A glutamate on one of the target's helices stands out at this site, because the starting antibody meets it with lysine, arginine and a like-charged aspartate all at once. It belongs to a largely acidic surface on a putative DNA-binding protein from Hyphomicrobiales.

Target: MTNKLAFKNLVLHTEKASDLLTAMANEKRLQILCALSDEELSVSRLADKVELSQSALSQHLAKLRALKLVSTRRDAQMIYYSVDSPMIEPVLDALNLVFTQHEAPGVVYKNK

Starting Fv: VH: QITLKESGPTLVKPTQTLTLTCTFSGFSLAIDNVSPSWIRQPPGKALEWLASIYRDDSKYYNPSLKSRLTVTKDTSKNQVVLTMTNMDPVDTATYYCARLRKFRFDYWGQGTLVTVSS VL: DIQMTQSPSSLSTSVGDRVTITCRASQDISYKLAWYQQKPGKAPKLLIYDGYRLQSGVASRFSGSGSGTDFTFTISSLQPEDVATYFCQQGRRTPYTFGQGTKLEIK

Backbone model:
């Protein structure tokens, strides 16, 4: 009875879950999603925050757009990005929790 | 325990500049990735977002009020300061500081009523 | 700017009743909607974020649904302590904007 419910929703959505994890499985794409989860950013500011050229950033953003994980908005000559999937925050929170729980007691996790 | 506390004048004359300070406890403006924000509520009216300041010191203002607003932070004092110039009686409101995180305001101060009159 | 319109503006109902409040955005805000409770003389309290997620420490009788432009807030069984003004907020883009509020009373 409890085993029937344990991962029922995940089992029904494994293809979507796999696509999501594949899109997130890159150090720079994780950094991009973290930055965009807190604010809407222009391409130039996002590139600076994740320390990428705009061309390298564009490649990563294309993968994220293809799965509708991020969206764009035009304001005059500027293009802005933001997270556009409610799936992103829970996964990032779970990852953050995992790495917080695996640190030694008393260590303060610094934000950048 | 997270707390936010607004301080500053409660009565301001028209044309004067309002300066409000918010003091934070239970988290660090230097370390934590949160964005102190100012929001006001005129009596009987909707809340109006005024400004937010991010950990990297990026500042965002309500465009309708941008020319009158300045927000700064002092991470050593765990404080954020709002300055609003050229006050008018229509600016009478309760002014809240709040914590913006992930596009929502998860903690609020008690607010301070600022009355603008002659 | 994205305008947030709530309905109804006020509501009077009985303890135990189901309460429904709606919020409409003038533009697509995807899932980026929060609901707040504000009691007289008090600061707002976050109840629901991302349209449906319950904030930690908030009673399970509160819920939210919707996406895009149309959102619904529900109290499954009204309690005496739920008398307050409720309002929505969009987080899609600055300026962040709030609904005008719905005043909830017990008759």
């Amino acid at each position: 009875m409890t085993n029937k419910l344990a991962f029922k929703n995940l089992v029904l959505h494994t293809e979507k879950a796999s696509d999501l994890l594949t899109a997130m499985a890159n150090e720079k794409r994780l950094q991009i999603l973290c930055a965009l989860s807190d604010e809407e950013l222009s391409v130039s500011r996002l590139a600076d925050k994740v320390e990428l050229s705009q061309s390298a950033l564009s490649q990563h953003l294309a993968k994220l757009r293809a799965l509708k994980l991020v969206s764009t908005r035009r304001d005059a000559q500027m293009i802005y990005y933001s997270v556009d999937s409610p799936m992103i925050e829970p996964v990032l929170d779970a990852l953050n929790l995992v790495f917080t729980q695996h640190e030694a007691p008393g260590v303060v996790y610094k934000n950048k | 325990q997270i707390t936010l506390k607004e301080s500053g004048p409660t009565l301001v004359k028209p044309t004067q500049t309002l300066t409000l300070t918010c003091t934070f406890s239970g988290f660090s403006l230097a370390i934590d990735n949160v964005s102190p924000s100012w929001i006001r509520q005129p009596p009987g009216k909707a809340l109006e977002w005024l400004a937010s300041i991010y950990r990297d010191d990026s500042k965002y203002y309500n465009p309708s009020l941008k020319s009158r607003l300045t927000v700064t932070k002092d991470t050593s004092k765990n404080q954020v300061v709002l300055t609003m110039t050229n006050m008018d009686p229509v600016d009478t409101a309760t002014y809240y500081c709040a914590r913006l995180r992930k596009f929502r305001f998860d903690y609020w101060g008690q607010g301070t009523l600022v009355t603008v009159s002659s | 700017d994205i305008q947030m319109t709530q309905s109804p503006s006020s509501l009077s109902t009985s303890v135990g009743d189901r309460v429904t409040i709606t919020c409409r955005a003038s533009q697509d805000i995807s899932y980026k909607l929060a609901w707040y409770q504000q009691k007289p003389g008090k600061a707002p309290k976050l109840l629901i974020y991302d349209g449906y997620r319950l904030q930690s420490g908030v009673a399970s009788r509160f819920s939210g649904s919707g996406s895009g432009t149309d959102f619904t807030f529900t109290i499954s069984s009204l309690q005496p302590e739920d008398v307050a003004t409720y309002f929505c907020q969009q987080g899609r883009r600055t300026p962040y904007t709030f609904g005008q509020g719905t005043k909830l009373e017990i008759k």

All structures and effects here come from modelling, and none has been checked by experiment. HC and LC mark the antibody's heavy and light chains, each numbered sequentially.

The first variant, HC N33E + F103Y, is predicted to bind far more weakly than the start. Originally, HC Asn33 in CDR-H1 hydrogen-bonds to target Asp38, and HC Phe103 in CDR-H3 rests against target Ser37, Asp38 and Glu39. The variant cannot be placed reliably. Repulsion from target Asp38 is plausible, but the tyrosine may also contribute.

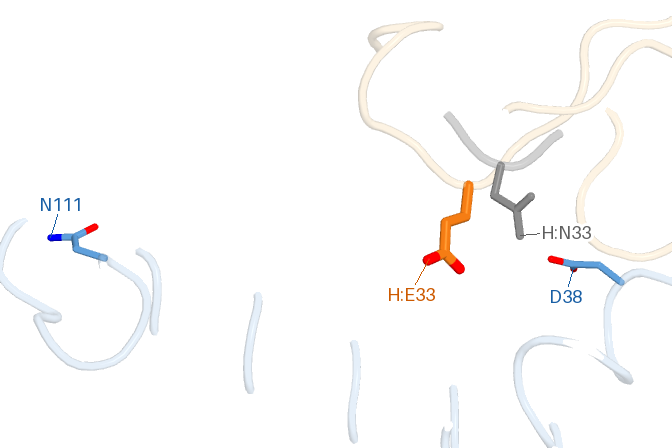
HC N33E beside target Asp38 and Asn111, with the old side chain gray, the new one orange and target residues blue. Throughout, dashed lines are the polar contacts of just the one model drawn; the text counts only contacts that most of the models share.

HC N33R alone is a poorer predicted binder than the start. The hydrogen bond to target Asp38 becomes a salt bridge, but HC Tyr60 loses its bond to target Arg45, and LC Arg53 leaves target Pro90. Those losses may outweigh the new charge pair.

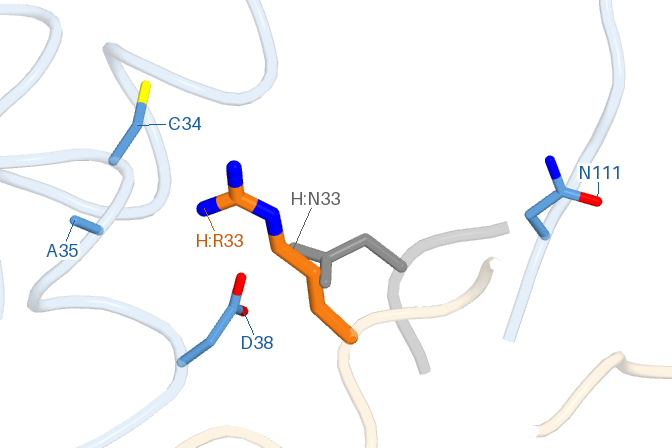
HC N33R with target Cys34, Ala35 and Asp38.

With HC Y60R + K102R, predicted binding is improved, giving a new running best. In CDR-H2, HC position 60 trades hydrogen bonds to target Glu39 and Arg45 for a salt bridge to Glu39, though it now puts a like charge near Arg45. HC Arg102 in CDR-H3 retains lysine's salt bridges to target Glu89 and Asp93. Either replacement could account for the gain.

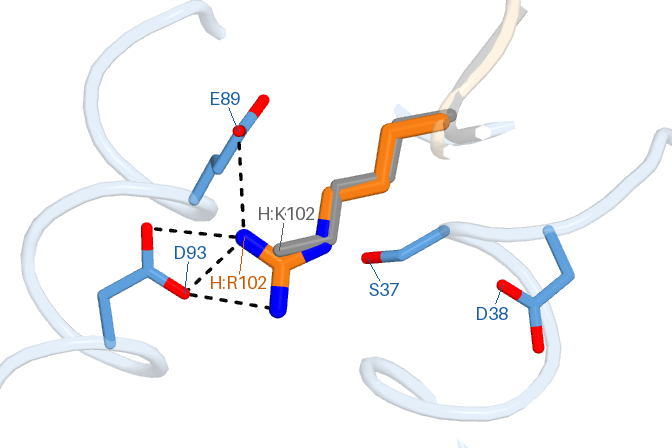
HC K102R with target Ser37, Asp38, Glu89 and Asp93.

Adding LC P95E in CDR-L3 is predicted to strengthen binding, and it is carried forward. Neither side chain touches the target consistently, so the contacts do not explain the gain.

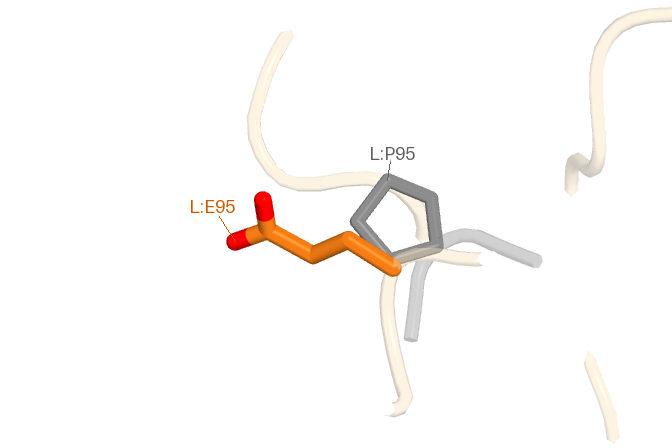
LC P95E, with no target residue near enough to draw.

HC R102T + F103D + LC Y31S is predicted to be severely damaging, and no dependable binding mode emerges. It removes the charge paired with target Glu89 and Asp93 and puts an acid where phenylalanine lay against target Asp38 and Glu39. It also takes away the CDR-L1 ring covering target Asp84, Ser85 and Pro86. Any of these could be costly.

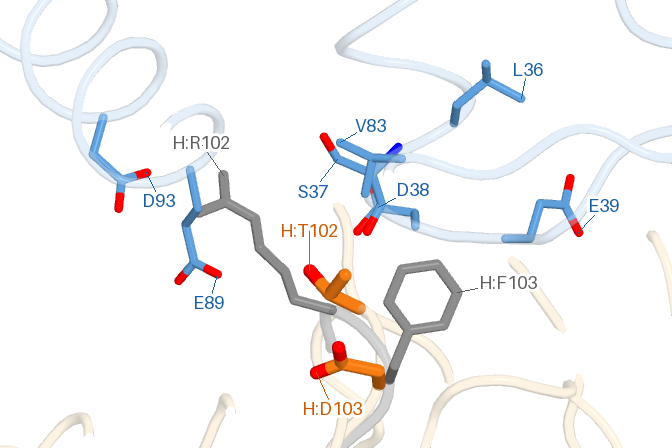
HC R102T + F103D overlaid on the earlier pose, near target Asp38, Glu39, Glu89 and Asp93.

HC R55K leaves predicted binding essentially unchanged and is not kept. This CDR-H2 position stays positive and has no lasting target contact with either residue.

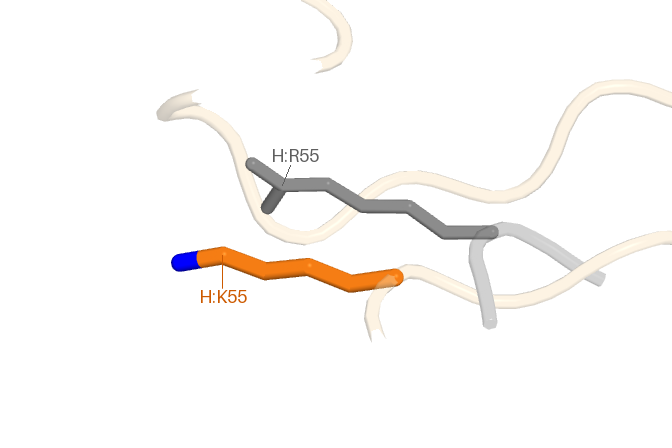
HC R55K, with no target residue in drawing range.

HC D56L + R102N + LC Y31R is a much poorer predicted binder, with no trustworthy placement. HC Asp56 in CDR-H2 normally pairs with target Arg45 and Lys49, which leucine cannot do. The charge of HC Arg102 and the ring of LC Tyr31 also go, so the cause cannot be narrowed down.

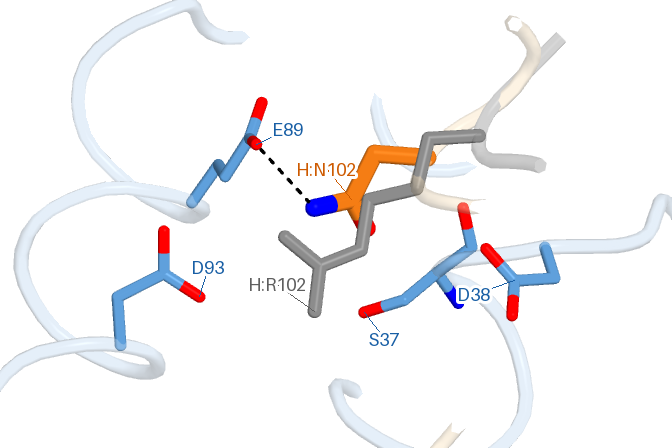
HC R102N with target Ser37, Asp38, Glu89 and Asp93.

HC F103M + LC R93K is predicted to be tolerated, and the running best stands. Methionine keeps only the packing against target Glu39, while the CDR-L3 lysine lies against like-charged target Arg73, as arginine did. New hydrogen bonds to target Ser82 and the Thr72 backbone may offset the lost salt bridge between LC Arg92 and target Asp84.

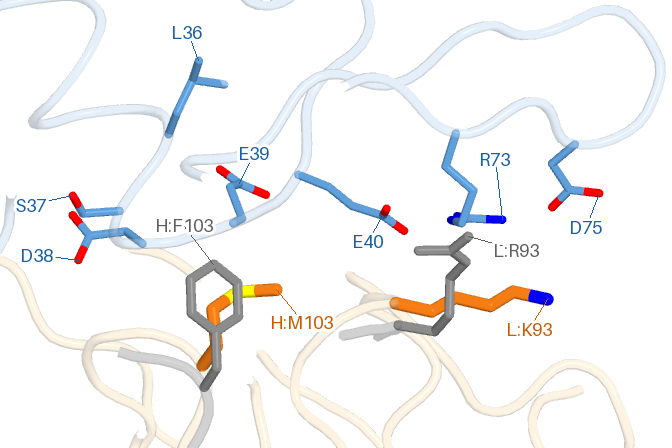
HC F103M + LC R93K with target Ser37 through Glu40 and Arg73.

Predicted binding is also about level for HC N33R + F103T + LC R93A, which is set aside. The smaller threonine and alanine only graze the target, and salt bridges to target Arg45 and Asp84 disappear. Compensation may come from HC Arg33, which engages target Asp38 and the Cys34 backbone, and from HC Arg101 pairing with target Asp93. The cost of HC N33R thus seems to depend on context.

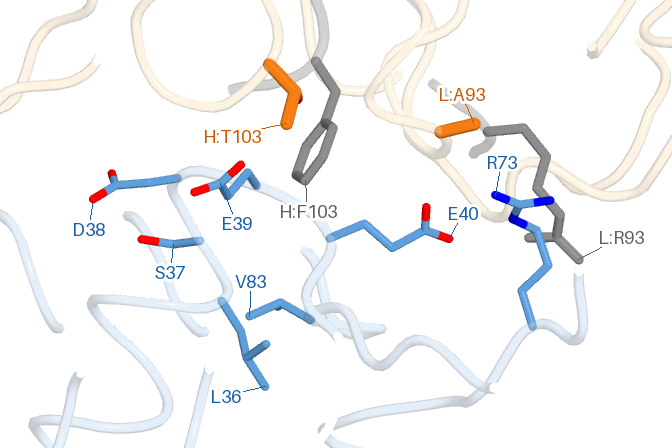
HC F103T + LC R93A with target Ser37 through Glu40 and Arg73.

HC S58N in CDR-H2 is predicted to be neutral and is not adopted. Serine hardly reaches target Glu39, whereas asparagine hydrogen-bonds to it and leans on target Arg45. LC Thr94 also gains bonds to target Glu40, yet these additions bring no clear benefit.

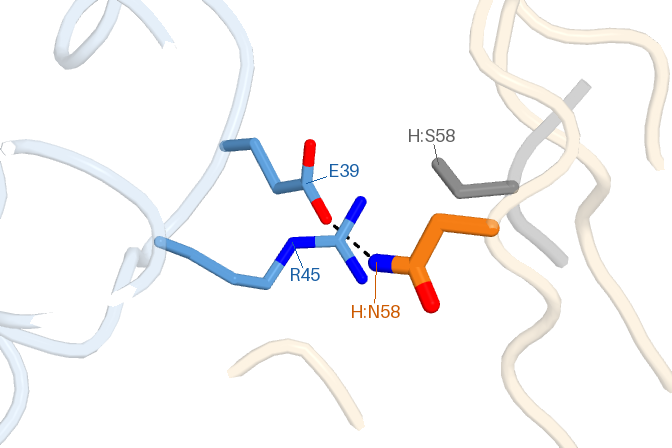
HC S58N with target Glu39 and Arg45.

LC T94S makes no appreciable difference to predicted binding, so the running best stays. Both small hydroxyl side chains merely brush target Glu40 from CDR-L3.

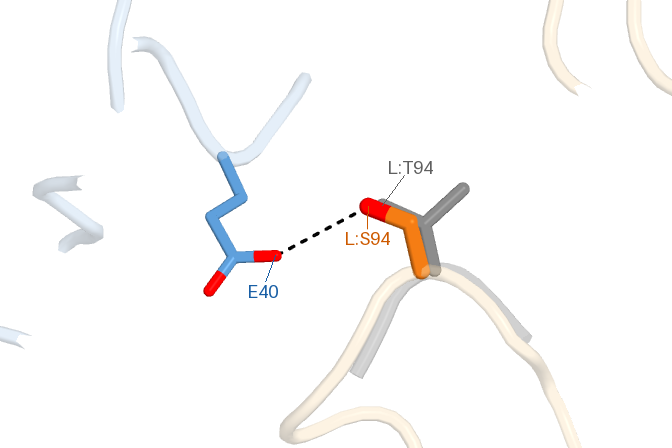
LC T94S beside target Glu40.

LC Y31L + T94Y is predicted to weaken binding greatly, leaving the complex poorly defined. Leucine lacks the ring and hydroxyl of LC Tyr31, which covers target Asp84 through Pro86 and bonds to the Ser85 backbone. A bulky tyrosine might also crowd target Glu40, and the effects cannot be separated.

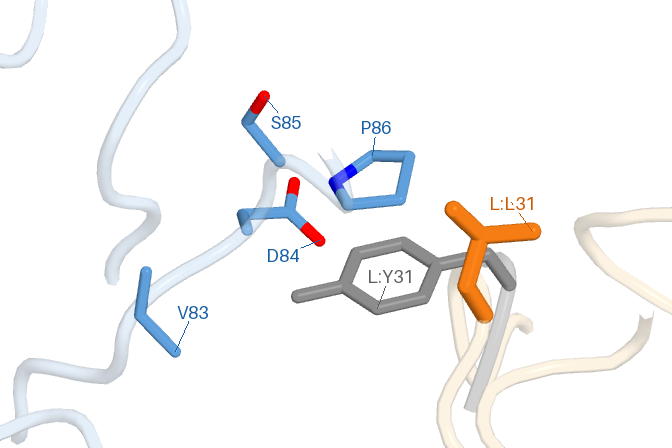
LC Y31L overlaid on the earlier pose, with target Val83 through Pro86.

LC Y96L is predicted to be tolerated but is not retained. Neither residue holds a target contact from this CDR-L3 position, although the HC Arg102 backbone gains a hydrogen bond to target Asp38.

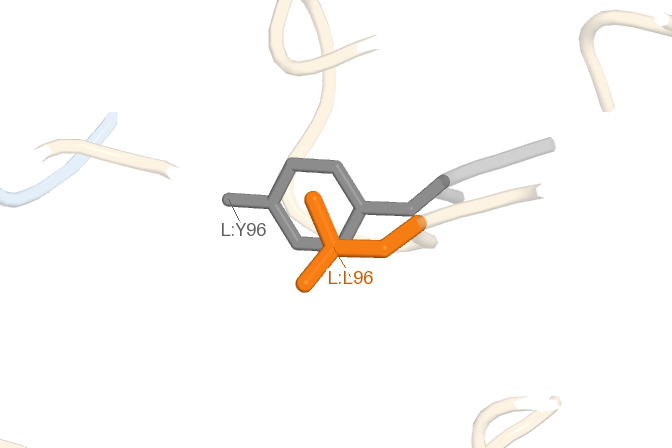
LC Y96L, with no target residue close enough to show.

For HC R101K + R102E, predicted binding is sharply reduced. HC position 101 stays at the fringe of the interface, while HC Glu102 gives up the salt bridges to target Glu89 and Asp93 and sets its negative charge beside Glu89. Charge reversal is the likelier cause, though it is not tested alone.

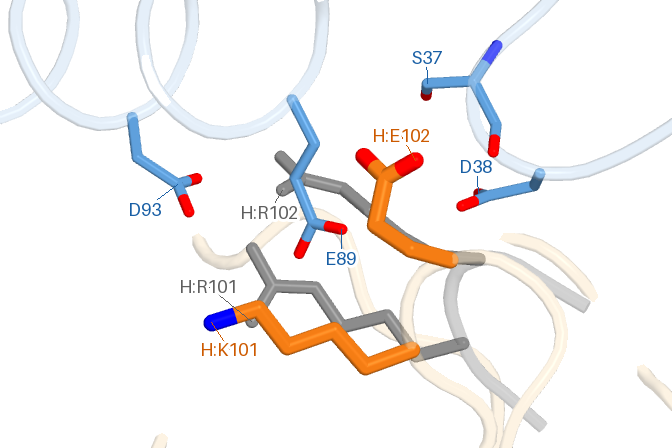
HC R101K + R102E with target Ser37, Asp38, Glu89 and Asp93.

HC S58N + LC S30N + T94S is predicted to bind more tightly and becomes the running best. HC Asn58 again engages target Glu39 and Arg45. In CDR-L1, LC Asn30 keeps serine's hydrogen bond to target Asp84, adding packing and a bond to its backbone. LC Ser94 now hydrogen-bonds to target Glu40, and LC Glu95 pairs with target Arg73. Since HC S58N and LC T94S are each neutral alone, the gain may come from LC S30N or from the combination.

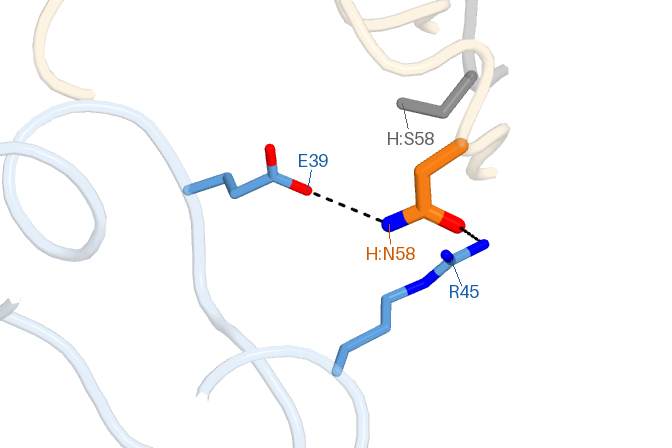
HC S58N alongside target Glu39 and Arg45.

HC R102M + LC S94T is a poorer predicted binder and is dropped. Methionine lies against target Ser37 and Glu89 but forms no salt bridges, and threonine touches target Glu40 without hydrogen bonding. The antibody shifts and HC Arg101 takes over target Glu89 and Asp93, perhaps cushioning the loss.

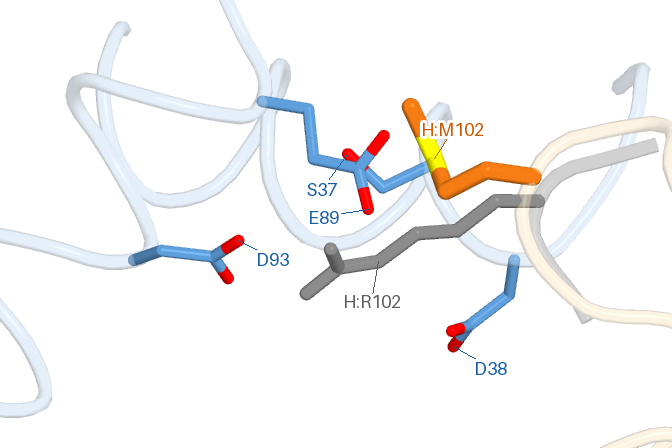
HC R102M with target Ser37, Asp38, Glu89 and Asp93.

The overall best carries HC S58N + Y60R + K102R and LC S30N + T94S + P95E. It is a far better predicted binder than the start, with a confidently modelled interface.

Final Fv: VH: QITLKESGPTLVKPTQTLTLTCTFSGFSLAIDNVSPSWIRQPPGKALEWLASIYRDDNKRYNPSLKSRLTVTKDTSKNQVVLTMTNMDPVDTATYYCARLRRFRFDYWGQGTLVTVSS VL: DIQMTQSPSSLSTSVGDRVTITCRASQDINYKLAWYQQKPGKAPKLLIYDGYRLQSGVASRFSGSGSGTDFTFTISSLQPEDVATYFCQQGRRSEYTFGQGTKLEIK

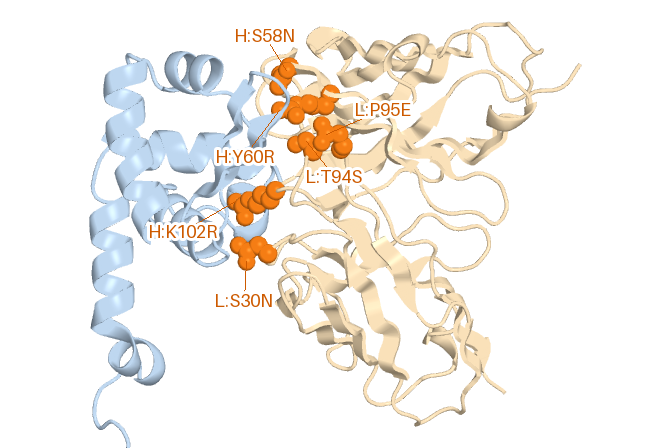
The final complex, with the target pale blue, the binder pale orange and replaced side chains as orange spheres.

The predictions favor positive charge facing target Glu89 and Asp93, supplied by HC Arg102 with support from HC Arg104. The target's acidic stretch from Asp38 to Glu40 suits hydrogen-bonding residues (HC Asn33, HC Asn58 and LC Ser94), along with HC Arg60, which pairs with Glu40 in the final model. The target loop from Asp84 to Pro86 is served by aromatic LC Tyr31, polar LC Asn30 and basic LC Arg92. Acids fit where they can reach target bases, as HC Asp56 does with Lys49 and LC Glu95 with Arg73.

The models leave latitude at HC 55, LC 93 and LC 96, and HC Phe103 can give way to methionine or threonine in the combinations tried. They disfavor variants that remove the positive charge at HC 102, replace LC Tyr31, or put acids at HC 33 or 103, although each of these warnings rests on combined replacements.